# Designing a minibinder for an RNA 2',3'-cyclic phosphodiesterase

How can one small protein satisfy a surface that mixes basic side chains, aromatic rings and exposed backbone? Charges need partners, rings need cover, and backbone groups need hydrogen bonds at the right distance. That is the problem posed by this site on an RNA 2',3'-cyclic phosphodiesterase from Bacillota. All structures and outcomes here are model predictions, not experimental results.

Target sequence: MRLFLAISITGAMQDSLLNLQQHWRGIGVRGYFVPAENMHLTLAFIGEYGNPDVVMDAISSVSFTPFTIQLDGAGTFHDTLWTGISPNESLSACVRQLRRALAEQEIPYDRKKFSPHITMVRRAEIIGSMDKLLQQLPTDTMDVSEISLLRSDRGKNGMIYTKIGSIVAEV

Starting binder, a helical protein of 72 residues: NEEEEEEEEEEGYSYMYELYWYARRQGLSPLELMEITKEAEAEMKAAGRSDEESFRRVFYRIMEEYLERKRQ

Here is the predicted structure of the unmutated complex.
Amino acid sequence: MRLFLAISITGAMQDSLLNLQQHWRGIGVRGYFVPAENMHLTLAFIGEYGNPDVVMDAISSVSFTPFTIQLDGAGTFHDTLWTGISPNESLSACVRQLRRALAEQEIPYDRKKFSPHITMVRRAEIIGSMDKLLQQLPTDTMDVSEISLLRSDRGKNGMIYTKIGSIVAEV
Amino acid sequence: NEEEEEEEEEEGYSYMYELYWYARRQGLSPLELMEITKEAEAEMKAAGRSDEESFRRVFYRIMEEYLERKRQ
Repeated sequence: MRLFLAISITGAMQDSLLNLQQHWRGIGVRGYFVPAENMHLTLAFIGEYGNPDVVMDAISSVSFTPFTIQLDGAGTFHDTLWTGISPNESLSACVRQLRRALAEQEIPYDRKKFSPHITMVRRAEIIGSMDKLLQQLPTDTMDVSEISLLRSDRGKNGMIYTKIGSIVAEV
Repeated sequence: NEEEEEEEEEEGYSYMYELYWYARRQGLSPLELMEITKEAEAEMKAAGRSDEESFRRVFYRIMEEYLERKRQ
């Protein structure tokens, strides 16, 4: 199973990102536009791992209080178009706690520096005007109260993410 | 479909997001970051390079050129 820990993007933030995708389509961006139901912020990438119950047991001891994330910026790396999240200590602390919990149970994960982003368009073809692409970028916030363990599978029409379980913020 | 990229390919490029936020902290705009990133990617391609260490060196050099222009 290909596993990762993520925050799903929902509510007003998801709506704003859908509106941003429509703007990009209107100015000629082509590619695979990530469906609303697949929009997420990856916190830890585990990769191929045989037992999701071991992962859930490991992270079940992690506690966090609700916090807010905010959209901030956008960019491209190669042919991936993405939006960013403002630097956020509560978010970074959650990632450190999740990584520590995984490491204590010897569950492998990507150890590279956490750099939050939301993938918006894959294999993007962007012609010309970068300043139009970056006009009026959304700055919506979202309350975070749930971190999910997701399984990724390749489907006929793109990636399929299945929620295995979650940890819920404490009051 | 077999050519469809998976989420983990972005994990191999996490240093690019790190460099983005480093440059943002230096006061560079999202537009300037897109320009710097595209220029760095073009230079790497022209040199036939794709390694992280080379990308970091090229990115920092171009970023410093942008910062110097802002001081003038």

Each variant is built from and compared with the reference, the best design so far. Mutations always belong to the binder.

## E6I/E10K/Y17Q/R24E

Problem: What does E6I/E10K/Y17Q/R24E do to predicted binding?

Solution: It weakens it greatly. In the starting binder's first helix, E6 and R24 form salt bridges with target R2 and D72, E10 hydrogen-bonds to target H117 and T119, and Y17 lies against target F77, W82, S115 and H117. The variant cannot be placed reliably, so its contacts are unknown. Removing one charge, reversing two and losing a ring could all contribute.

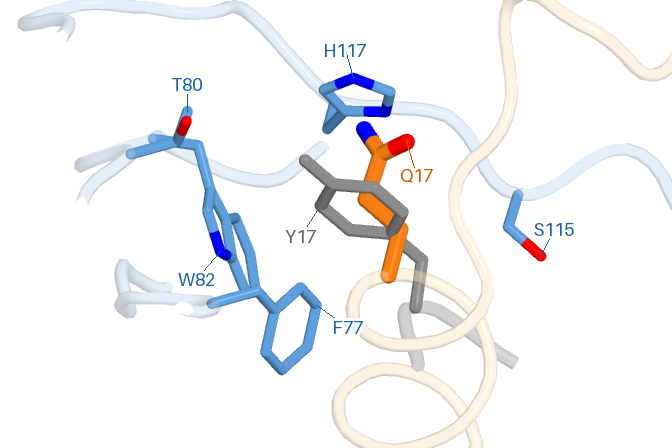
Y17Q near target F77, W82 and H117, with the variant laid onto the earlier pose; close-ups show the old side chain in gray, the new in orange and target residues in blue. Here and below, any dashes link polar atoms that lie close in one sampled model; the text follows the consensus of the predictions, so the two can differ.

## E5D/E11D/E18R/E35D

Problem: If the E5D/E11D/E18R/E35D variant were made, would it be expected to lose grip?

Solution: Yes, its predicted grip loosens. Binder E18 rests against target K113, and R18 puts a positive charge beside that lysine. D11 stays near the like-charged target D110 and loses E11's hydrogen bond involving the backbone at target K112. Positions 5 and 35 have little contact either way. Repulsion is a plausible cause, though no mutation is isolated.

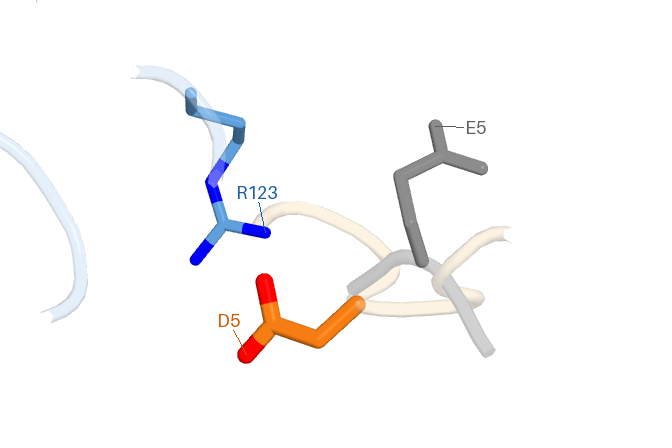
E5D near target R123, with the old binder laid onto the new pose.

## W21F

Problem: Suppose someone swapped in W21F. Would that be a predicted upgrade?

Solution: No, a large downgrade. On the first helix, W21 spreads across target D72, G84, I85 and P87. Phenylalanine keeps G84 but otherwise moves to target W82, S115 and P116. The smaller ring probably cannot span the patch that the indole covers.

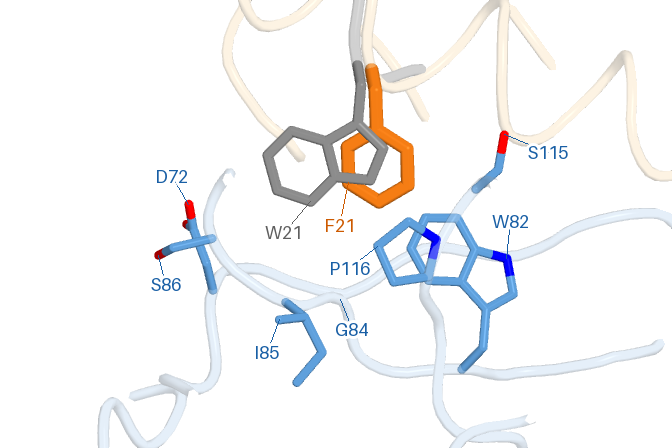
W21F among target D72, W82, G84, I85 and P116.

## E41L

Problem: Hypothetically, would E41L make the modelled binding worse or better?

Solution: Much worse. E41, on the second helix, leans on target H78 and hydrogen-bonds to its backbone. Leucine has no side-chain group to accept that bond and makes no lasting contact, which suggests a polar anchor has been lost.

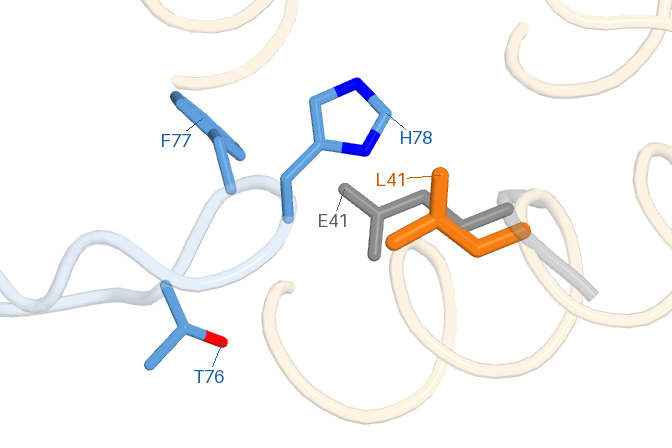
E41L beside target T76, F77 and H78.

## E41D

Problem: What happens to predicted affinity when E41D is introduced?

Solution: It falls. Aspartate keeps the charge but is one methylene shorter, and it only grazes target H78, without the backbone bond. New contacts from binder E3 and E4 to target M159 do not make up the difference. Reach seems to matter as well as charge.

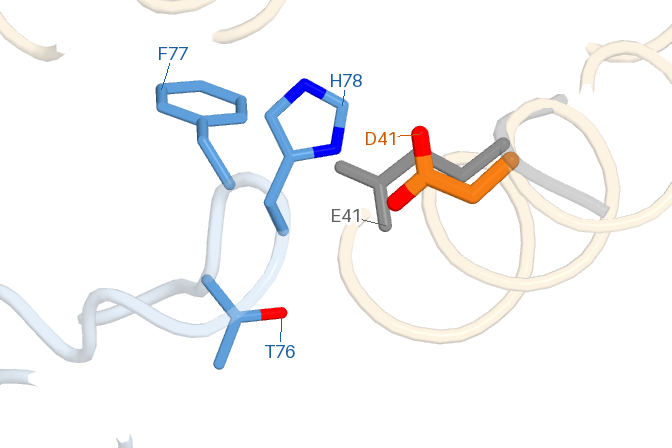
E41D beside target T76, F77 and H78.

## M16Y

Problem: Gain, loss or no change in predicted binding from M16Y?

Solution: Gain. M16, on the first helix, touches target F77, while tyrosine reaches both F77 and W82, plausibly because a broad ring suits these aromatic neighbors. Binder E6 also gains a salt bridge with target R123, although binder Y17 and Y20 lose their hydrogen bonds to target H117 and A74. The M16Y variant becomes the reference.

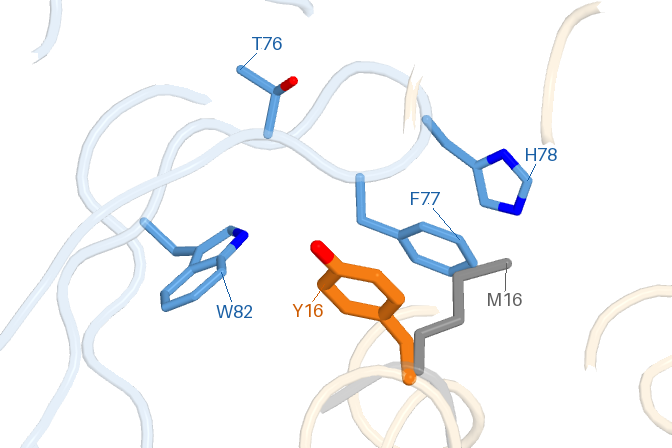
M16Y beside target F77, H78 and W82.

## W21F with Y16 present

Problem: What does W21F do to predicted binding in this new reference?

Solution: It weakens it sharply again. Phenylalanine touches target W82 and G84 but gives up D72, I85 and P87. Binder Y20 regains its bond to the target A74 backbone, without rescuing the result. The same loss in two backgrounds strengthens the case for tryptophan's larger surface.

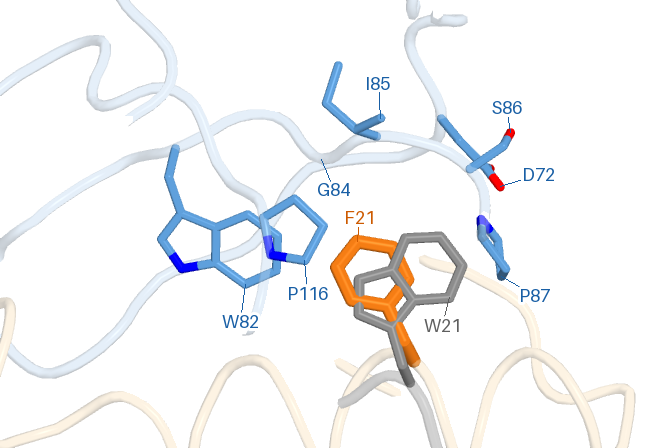
W21F among target D72, W82, G84, I85 and P87.

## M34F

Problem: If the M34F variant were made, would the model have it lose grip?

Solution: Yes, its predicted grip loosens. From the second helix, M34 nestles against target T76, M130, L133 and L134. Phenylalanine keeps T76 and M130 but loses both leucines. In this background, a rigid ring may settle into the hydrophobic patch less easily than a flexible chain.

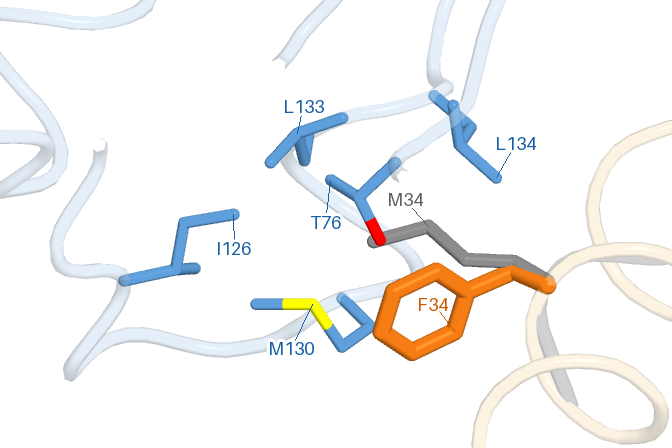
M34F near target T76, M130, L133 and L134.

## E10Q/E11I/L31M/E41M

Problem: Suppose someone swapped in E10Q/E11I/L31M/E41M. Would predicted binding get an upgrade?

Solution: No, a severe downgrade. Q10 loses the salt bridge with target R122 and the hydrogen bond to T119, while I11 moves from target F45 and D110 to K112. M31 loses leucine's contact with target M130, and M41 loses the hydrogen bonds to target H78. That last change echoes the single mutations at 41, but the blame cannot be apportioned.

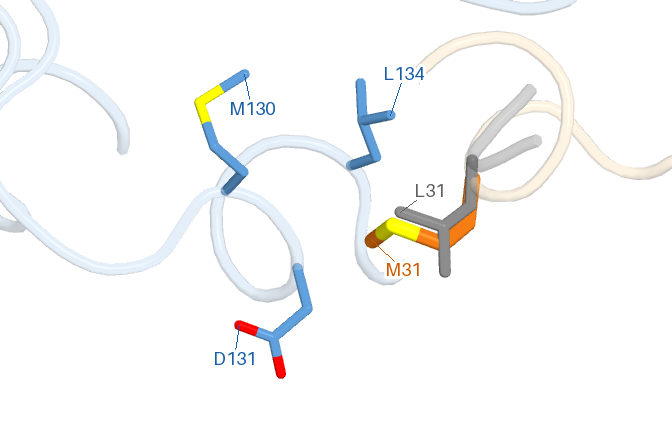
L31M beside target M130, D131 and L134.

## Y13S

Problem: Hypothetically, would Y13S make predicted binding worse or better?

Solution: Worse. Y13, on the first helix, covers target F77 and H78. Serine leaves both and merely brushes target H117, and the binder shifts its position. The ring probably helps seat the helix against this aromatic pair.

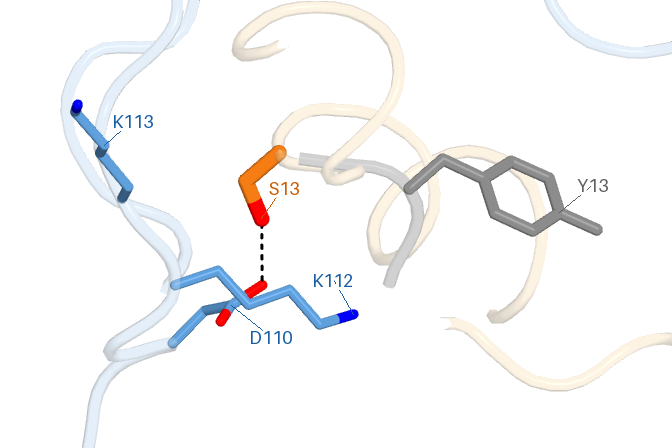
Y13S with target D110, K112 and K113, the old binder laid onto the new pose.

## Y20H

Problem: What happens to computed affinity when Y20H is introduced?

Solution: It falls steeply. Tyrosine and histidine at this first-helix position both rest on target W82, so the contacts do not explain the size of the loss. A smaller, more polar ring may cover the tryptophan less well.

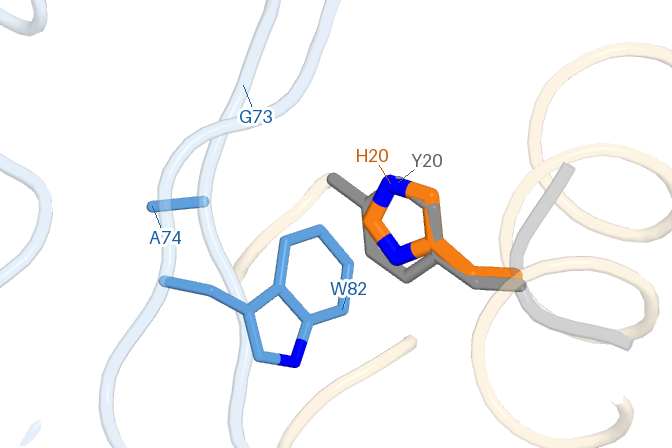
Y20H near target G73, A74 and W82.

## Y16M/Y17I/M34F/E35R

Problem: Gain, loss or no change in modelled binding from Y16M/Y17I/M34F/E35R?

Solution: Essentially no change, and the reference stays. M16 gives up target W82, while I17 keeps tyrosine's partners and adds target F77. R35 forms a salt bridge with target D131, where glutamate only skimmed M130. This time F34 keeps all of methionine's partners and adds target A74, G75 and L81, so its fit appears to depend on context. Gains and losses may be cancelling.

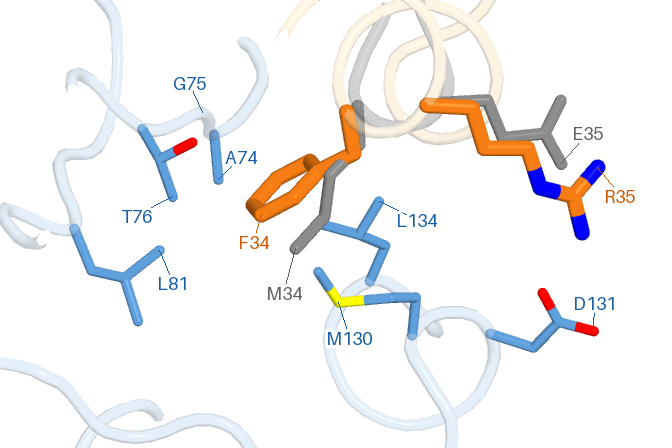
M34F and E35R near target T76, L81, M130, D131 and L134.

## Y20N

Problem: What does Y20N do to predicted binding?

Solution: It weakens it drastically. Y20 lies on target W82, but with asparagine the model finds no dependable placement for the binder. Together with Y20H, this suggests that the position needs a large aromatic face.

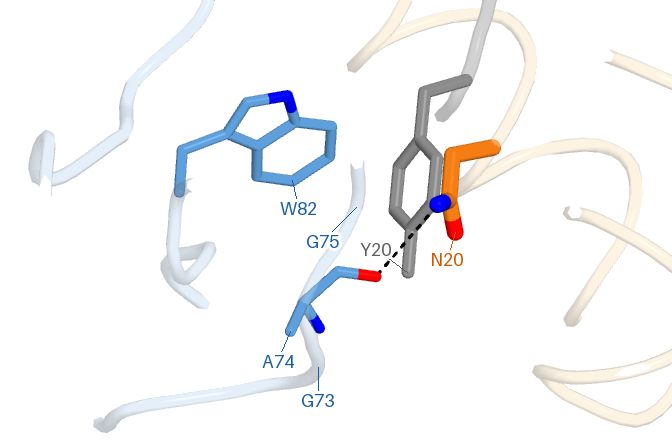
Y20N near target A74, G75 and W82.

## N1Q

Problem: If the N1Q variant were made, would it be expected to lose grip?

Solution: No, its predicted grip stays about the same. N1, at the tip of the binder's opening loop, sits against target R154, which glutamine hardly reaches. This peripheral contact seems to contribute little. The reference stays.

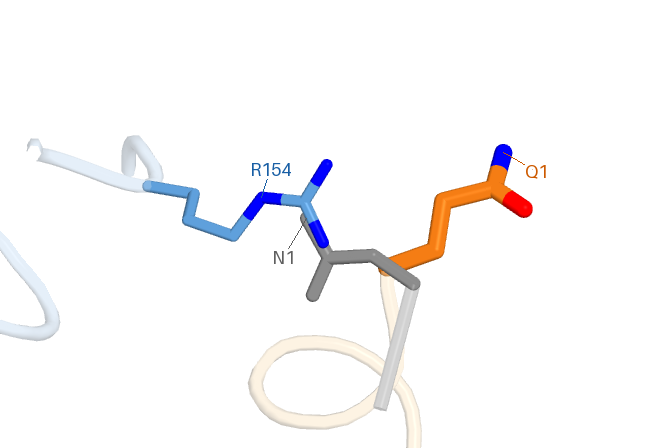
N1Q beside target R154.

## E3S

Problem: Suppose someone swapped in E3S. Would that be a predicted upgrade?

Solution: No, more of a wash. E3, in the same loop, rests on target R154 and M159, and serine keeps only a faint touch on them. Here too the loop appears tolerant, and the reference is unchanged.

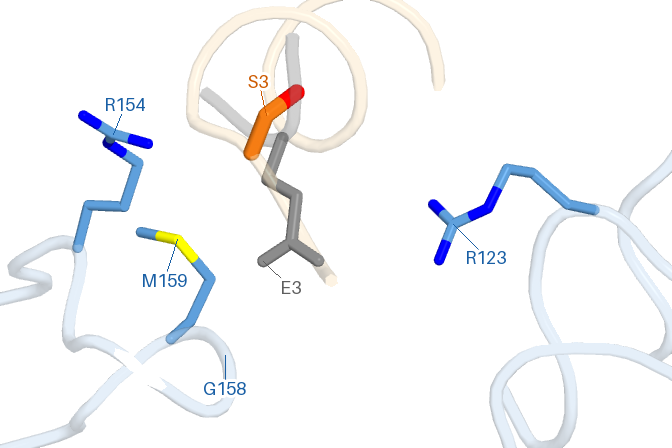
E3S near target R154 and M159.

## E10D/E11V/Y17V/E53A

Problem: Hypothetically, would E10D/E11V/Y17V/E53A make predicted binding worse or better?

Solution: Better. D10 preserves the bonds to target T119 and R122 and adds contact with F77. V11 stays on target F45 while removing a negative charge beside D110. V17 retains target W82, S115 and H117 and adds F77, as isoleucine did. Position 53, on the third helix, has no lasting target contact before or after. Less repulsion and a compact fit are reasonable explanations, but no single mutation can take the credit. All four are carried forward.

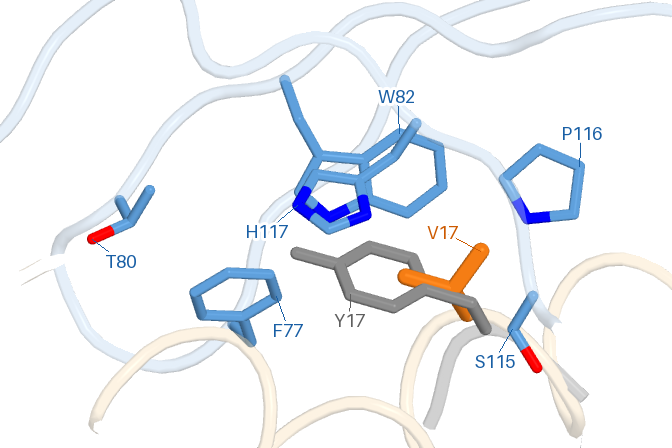
Y17V among target F77, W82, S115 and H117.

## What this target wants

The best design overall is E10D/E11V/M16Y/Y17V/E53A. It is predicted to bind far better than the start, and its interface is modelled with confidence.

Final sequence: NEEEEEEEEDVGYSYYVELYWYARRQGLSPLELMEITKEAEAEMKAAGRSDEASFRRVFYRIMEEYLERKRQ

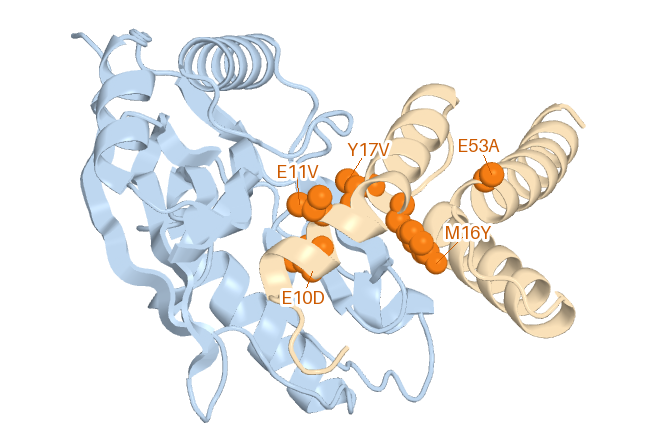
The whole final complex, with the target in pale blue, the binder in pale orange and the side chains that differ from the start as orange spheres.

The predictions favor large aromatics along the first helix: Y13 on target F77 and H78, Y16 on F77, Y20 on W82, and W21 across D72, I85 and P87. Position 17 can take a branched aliphatic side chain, at least alongside other mutations. On the second helix, they favor a full-length glutamate at 41 to reach the target H78 backbone, and hydrophobic L31 and M34 against target M130 and L134.

With less direct evidence, they favor an acid at binder position 10 for target T119 and R122, an uncharged residue at 11 beside target D110, and R24 opposite target D72. Binder E5 to E8 also meet the basic and polar patch around target R2, H40 and R122, while positions 1 and 3 tolerate the changes tried.

The predictions argue against shrinking the rings at 13, 20 or 21, shortening E41 or making it nonpolar, and introducing F34 on its own. More tentatively, they disfavor a positive charge at 18, next to target K113.